# Mutational analysis of a minibinder against a SnoaL-like protein

The target was a SnoaL-like domain-containing protein from Actinomycetes, and the sequence used may represent a single domain of it.

Target sequence: MQTIHAAQRWAKTWASAWPLQDVEAIVEMQADDGEHWASMFRPFHGRTGLRGYLQECFAEETRPAETWFGEPVVAGGSACVEYWVVIHLNGQRITISGCTVLTFDETGLVKSARDYSEVKEGRHARPIQAFNQ

The binding site lay mostly on the target's strands, including Ser39, Arg42, Leu89, Gln92, Ile94, Val119 and Glu121. Helical residues such as Tyr53 and Glu56 and the loop residues Phe41, Glu60 and Asn90 also belonged to it.

Starting binder, 64 residues: NSYDEAIRQIRATVKLAIKGDPAAAEEFKKFQAWMKENGVDPSGDPDLQRLIILYNALQRKQQQ

Co-folded model of the target and the binder:
């Protein structure tokens, strides 16, 4: 599978699965031995590690997240997907702005996901003029 | 290492404090002082940062 198509599938899956808290839909995108870095200091190994991380994160979310995932930027077998997400934690809204840098195996499953994000209290509109979409 | 272990403990402690554990709330105050003394910015751990945001919001509601 070409990198751009794998990254587009990943972005669409996360955009729809996050509001539904569909852990398994996200885990199915991961290679069995793939790594997910919640930051460069917090690795989660394989599907098992990713499942545990997502279950913990989604357990705190009390309403469907509002998600936007951007068109992938692809170079040299790597992709970067920007995102803007508003989550709901026990009546509090929190905005997450970030990007994930991705590589894939031959079948288009995630071999490495490295997440870079910032978090701000409240709902903040995505500054559309800063993005191509 | 001891830095990474401390951050894991802080995440666990604030989760308990969010659930209303008074001993955890007191322990979290000590961790906040430790972060200040050591120049630790919780925004470097987005998972911790969102828990701190939630905890602080709940504390503001209790003061109303």
């Amino acid at each position: 599978m070409q990198t751009i198509h794998a990254a587009q599938r990943w972005a669409k899956t996360w955009a729809s699965a996050w509001p539904l808290q569909d852990v398994e839909a996200i885990v199915e995108m991961q290679a069995d031995d793939g790594e997910h870095w919640a930051s460069m200091f917090r690795p989660f190994h394989g599907r098992t590690g990713l499942r545990g991380y997502l279950q913990e994160c989604f357990a705190e979310e009390t309403r469907p997240a509002e998600t936007w995932f951007g068109e992938p930027v692809v170079a040299g077998g790597s992709a970067c997907v920007e995102y803007w997400v508003v989550i709901h934690l026990n009546g509090q809204r929190i905005t997450i702005s970030g990007c994930t840098v991705l590589t894939f195996d031959e079948t288009g499953l995630v071999k490495s996901a490295r997440d870079y994000s910032e978090v701000k209290e409240g709902r903040h509109a995505r500054p559309i003029q800063a993005f191509n979409q | 290492n001891s830095y990474d272990e401390a951050i894991r403990q802080i995440r666990a402690t604030v989760k308990l404090a969010i659930k209303g554990d008074p001993a955890a709330a007191e322990e979290f105050k000590k961790f906040q002082a430790w972060m200040k003394e050591n120049g630790v910015d919780p925004s470097g751990d987005p998972d911790l940062q969102r828990l701190i945001i939630l905890y602080n919001a709940l504390q503001r509601k209790q003061q109303q």

All structures and binding outcomes described here were computed predictions, and none was measured experimentally. Each mutant was compared with its parent sequence, the best design available at that point.

## The binder near target Arg42 and Ser39

D47M replaced binder Asp47 in helix 3, which formed a salt bridge with target Arg42 and a hydrogen bond with target Tyr53 while resting against both. The model suggested that the mutation left affinity lower than before. No reliable bound structure emerged, plausibly because methionine could replace neither polar interaction.

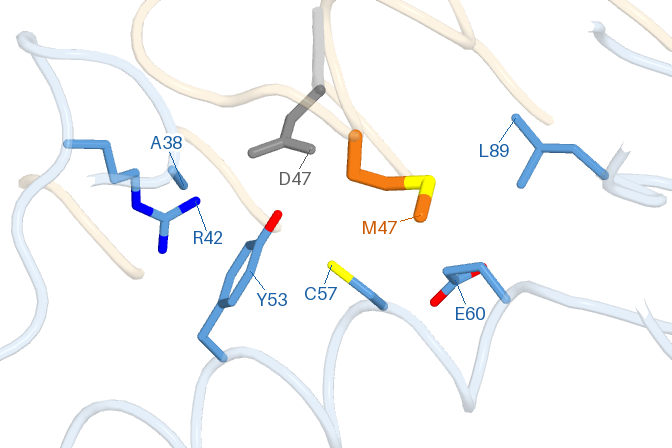
D47M is shown with target Arg42, Tyr53 and their neighbours in blue, the old side chain in gray and the new one in orange. Only one of the repeated predictions is pictured each time, with dashes for its possible hydrogen bonds; only those that persist from model to model count as bonds in the text.

R11P, D47P and A57G were introduced together. Besides Asp47, they removed binder Arg11 in helix 1, which lay against the like-charged target Arg42, and binder Ala57 in helix 3, which touched target Gln92. Predicted affinity decreased, and the binder could not be placed with confidence. Proline and glycine tend to destabilize helices, but this could not be separated from the loss of the carboxylate.

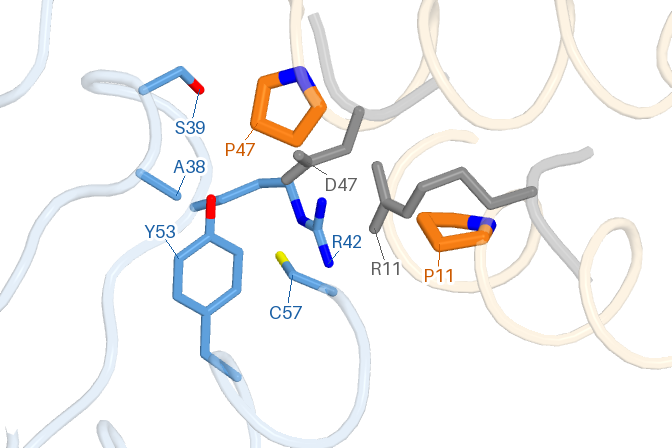
D47P and R11P are shown near target Ser39, Arg42 and Tyr53.

G44L added a side chain at binder Gly44, a loop residue without a consistent target contact. The mutation kept predicted binding about steady and was not retained. Leu44 only grazed target Ser39, while binder Gln49 and Arg50 gained contact with target Val119, apparently to little net effect.

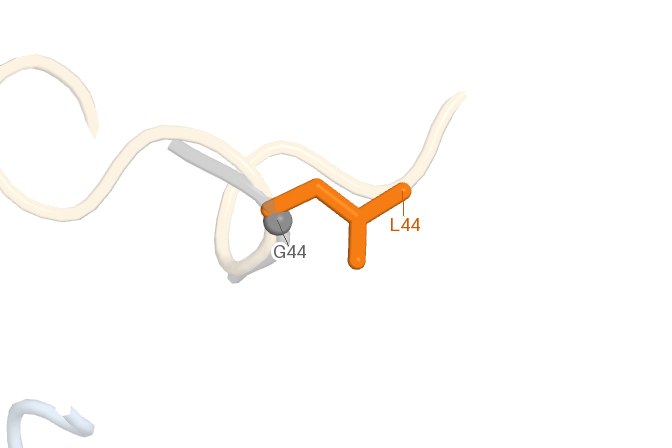
G44L is shown with no target residue close enough to be drawn.

## Helix 3 and the target strands

R50N shortened binder Arg50 in helix 3, which lay against target Leu89 and Ile94. Modelled binding was judged worse than that of the parent sequence, and the complex was poorly defined. Asparagine probably lacked the long aliphatic stem needed to cover these hydrophobic residues.

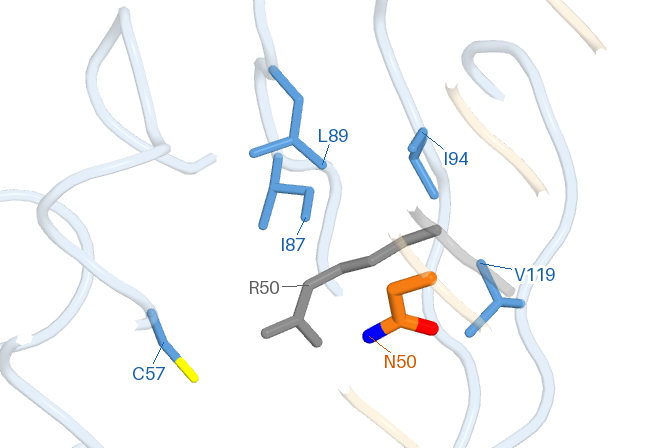
R50N is shown with target Ile87, Leu89, Ile94 and Val119.

P46H replaced binder Pro46 at the start of helix 3, in light contact with target Ser117 and Val119. Predicted affinity relative to the parent sequence was lower. No dependable contacts were obtained, but histidine may have been too bulky, or less suited than proline to starting the helix.

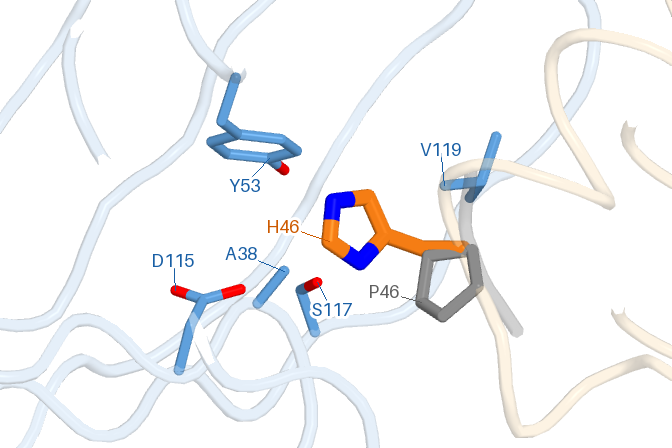
P46H is shown with target Tyr53, Asp115, Ser117 and Val119.

I53S altered binder Ile53 in helix 3, which packed against target Ile94 and Glu121. Computed binding went down, and the binder's position became uncertain. A small, polar serine would probably have left target Ile94 less well covered.

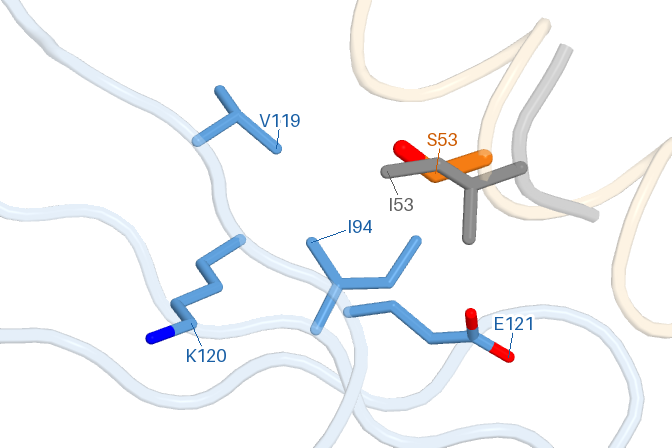
I53S is shown with target Ile94, Val119, Lys120 and Glu121.

Q49V changed binder Gln49, a helix 3 residue that only brushed target Val119. The model suggested that affinity stayed about where it was, and the parent sequence was kept. Both Val49 and binder Arg50 now packed against target Val119, so added contact there did not by itself appear sufficient for a gain.

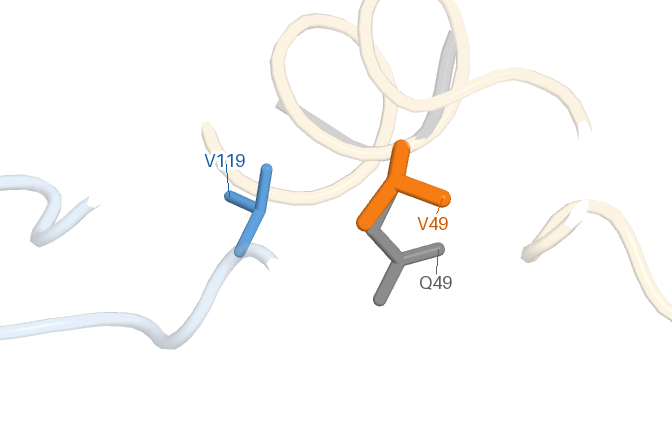
Q49V is shown beside target Val119.

D47E lengthened binder Asp47, the partner of target Arg42 and Tyr53, by one methylene group. Predicted affinity decreased, with no reliable complex. Because the charge was preserved, this result and D47M together suggested that the site depended on a precisely positioned carboxylate.

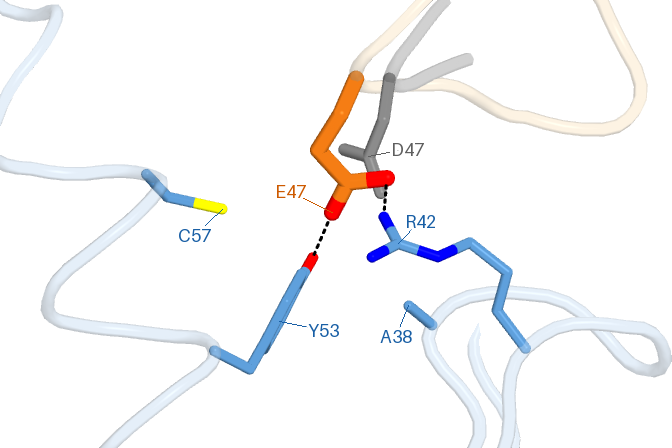
D47E is shown with target Ala38, Arg42, Tyr53 and Cys57.

R50Y put an aromatic ring where binder Arg50 had met target Leu89 and Ile94. The mutation lowered predicted binding and left the bound arrangement unresolved. Taken with R50N, it suggested a need for a long, flexible side chain, a positive charge, or both.

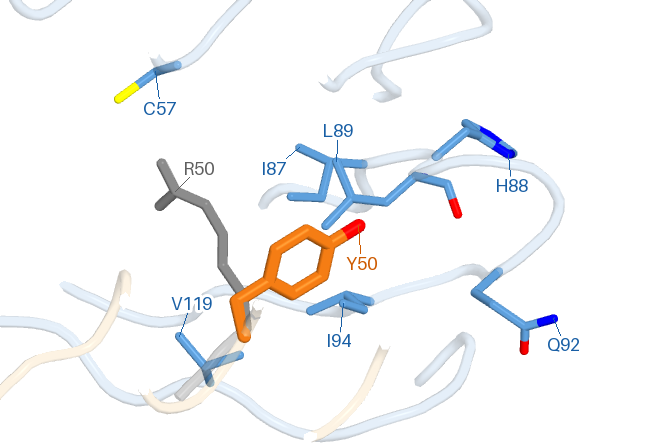
R50Y is overlaid on the parent pose, with target Ile87, Leu89, Ile94 and Val119.

## Helix 1 and combined mutations across the interface

R11V, D45S and A57L changed binder Arg11, which lay against target Arg42, binder loop residue Asp45, which grazed the same arginine, and binder Ala57, which touched target Gln92. Modelled binding was judged worse, and no trustworthy placement was found. Loss of an acid near target Arg42 or crowding at target Gln92 may have contributed, but no mutation was isolated.

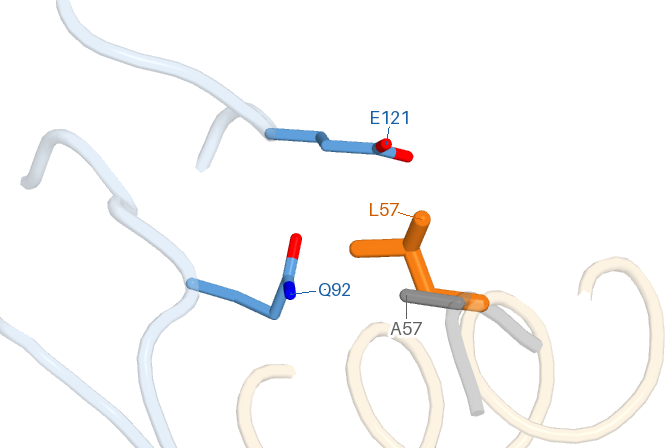
A57L is shown with target Gln92 and Glu121.

D4A, Q32E and R50K were combined next. Binder Asp4 in helix 1 and Gln32 in helix 2 had no persistent target contacts, whereas Arg50 rested on target Leu89 and Ile94. Predicted affinity was higher, and this mutant became the parent sequence. Lys50 packed against target Ile87, Ile96 and Val119, binder Gln49 also settled against that valine, and Ala4 and Glu32 still made no steady contact. The slimmer lysine may have fitted the hydrophobic strand surface better, although indirect contributions from the other two mutations could not be excluded.

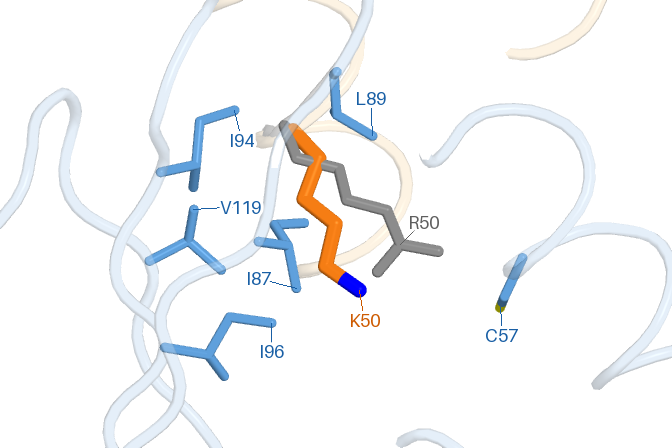
R50K is shown with target Ile87, Leu89, Ile94, Ile96 and Val119.

R11A, K15Y and P46H replaced binder Arg11 beside target Arg42, binder Lys15 of helix 1 in its salt bridge with target Glu56, and binder Pro46 near target Ser117 and Val119. The model suggested that affinity was far lower than before and gave no reliable complex. P46H had been unfavorable alone and probably contributed, while the share of the helix 1 mutations was unknown.

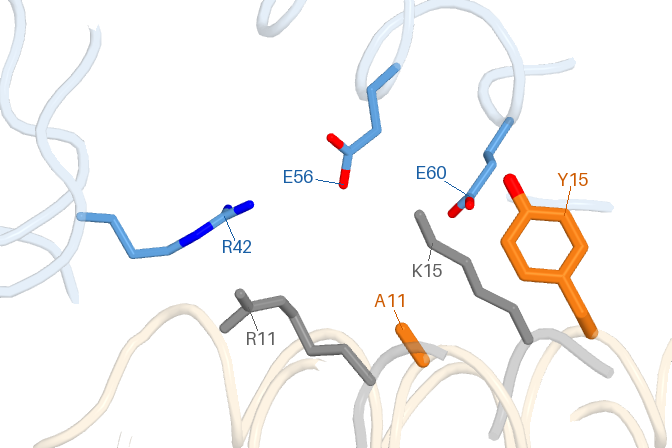
K15Y and R11A are overlaid on the parent pose, with target Arg42, Glu56 and Glu60.

## Helix 3 near target Leu89 and Gln92

L54K introduced a charge at binder Leu54 in helix 3, which contacted target Leu89 and Gln92. Predicted affinity decreased sharply, and the binder had no well-defined position. The cost of partly burying a charged group beside target Leu89 was a likely cause.

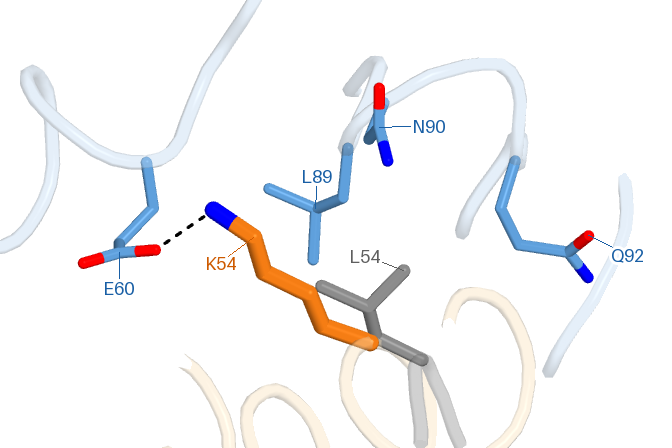
L54K is shown with target Glu60, Leu89, Asn90 and Gln92.

L54V replaced the same leucine with a smaller hydrophobic residue facing target Leu89 and Gln92. The mutation raised predicted binding and was carried forward. Val54 kept both contacts and also reached target Asn90. Its compact side chain may have allowed a closer approach while preserving the nonpolar character that lysine lacked.

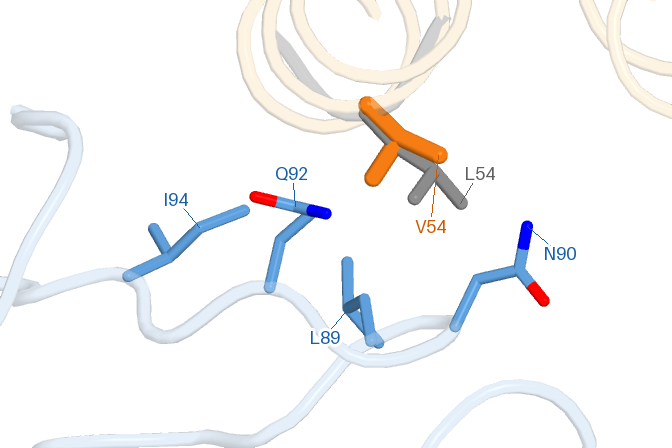
L54V is shown with target Leu89, Asn90, Gln92 and Ile94.

L51F enlarged binder Leu51, a helix 3 residue with no stable target contact. Modelled binding was judged far better, and the mutant became the parent sequence. Phe51 packed against target Glu60 and Leu89. Binder Asn1 gained a hydrogen bond to the backbone of target Phe41, and binder Tyr3 came to rest on target Phe41 and Arg42. Meanwhile, binder Arg11 lost its like-charge contact with target Arg42, and binder Lys15 lost its salt bridge to target Glu56. The ring probably filled space that leucine could not reach, and the altered helix 1 contacts may have added to the gain.

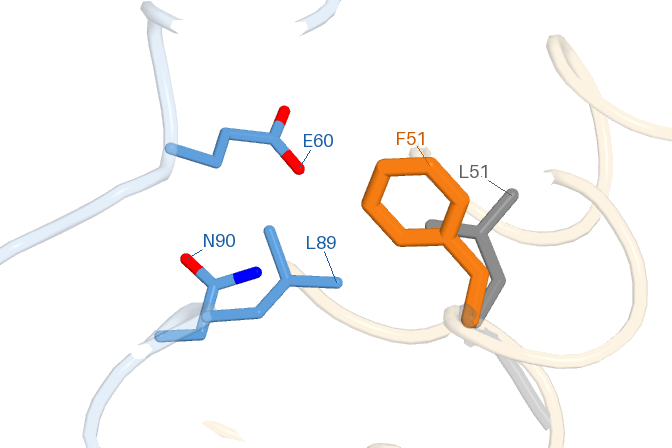
L51F is shown with target Glu60, Leu89 and Asn90.

Q49F, K50M and K61L all lay in helix 3. In the parent sequence, binder Gln49 touched target Val119, binder Lys50 now contacted target Ile94, Ile96 and Val119, and binder Lys61 skimmed target Gln92. Predicted affinity was far lower, and no contacts could be assigned confidently. Loss of the positive charge at position 50 was consistent with the R50N and R50Y results, but the bulky Phe49 or the change at position 61 could also have been responsible.

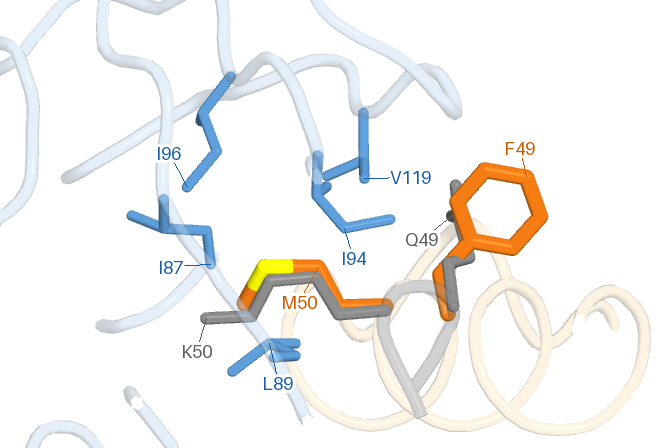
K50M and Q49F are shown with target Ile94, Ile96 and Val119.

K61R exchanged binder Lys61, at the edge of contact with target Gln92, for another basic residue. Computed binding was essentially flat, and the mutation was not kept. Arg61 met target Gln92 just as lightly, as expected of a peripheral position.

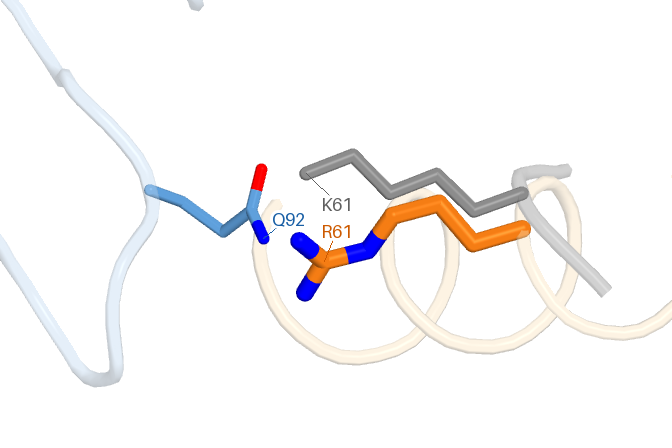
K61R is shown beside target Gln92.

## The complete interface

The best design carried D4A, Q32E, R50K, L51F and L54V. It was predicted to bind far better than the starting design, with a confidently modelled interface.

Final sequence: NSYAEAIRQIRATVKLAIKGDPAAAEEFKKFEAWMKENGVDPSGDPDLQKFIIVYNALQRKQQQ

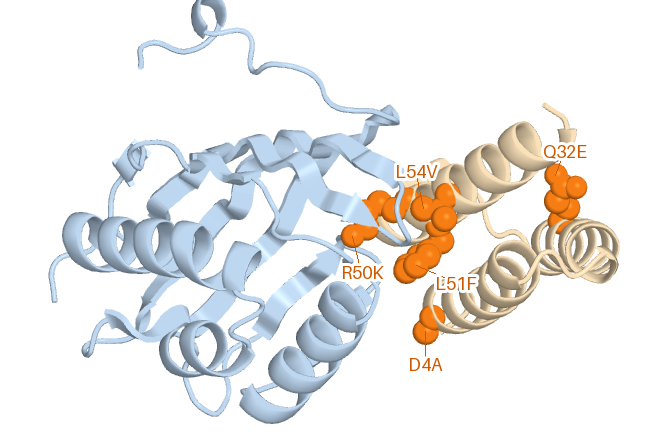
The final complex is shown with the target in pale blue, the binder in pale orange and the side chains that differ from the start as orange spheres.

The predictions favored an interface carried mainly by binder helix 3. Its polar anchor was aspartate at position 47, paired with target Arg42 and Tyr53 and preceded by Pro46. Position 50 favored a long, flexible, basic side chain, with lysine lying across target Ile94, Ile96 and Val119 in the best design. Nonpolar packing came from an aromatic ring at position 51 and a compact valine at position 54, both against target Leu89, and from isoleucine at position 53 against target Ile94. Around this core, binder Asn1 and Tyr3 engaged target Phe41, and binder Arg11, Asp45 and Arg60 formed salt bridges with target Glu60, Arg42 and Glu121, respectively, although none of these was tested alone.

The predictions disfavored methionine or even glutamate at binder position 47, histidine at 46, asparagine or tyrosine at 50, serine at 53 and especially lysine at 54. Leucine at 44, valine at 49 and arginine at 61 were tolerated without benefit. Overall, they favored keeping the short carboxylate at target Arg42 while fitting nonpolar side chains of suitable size around target Leu89 and Ile94.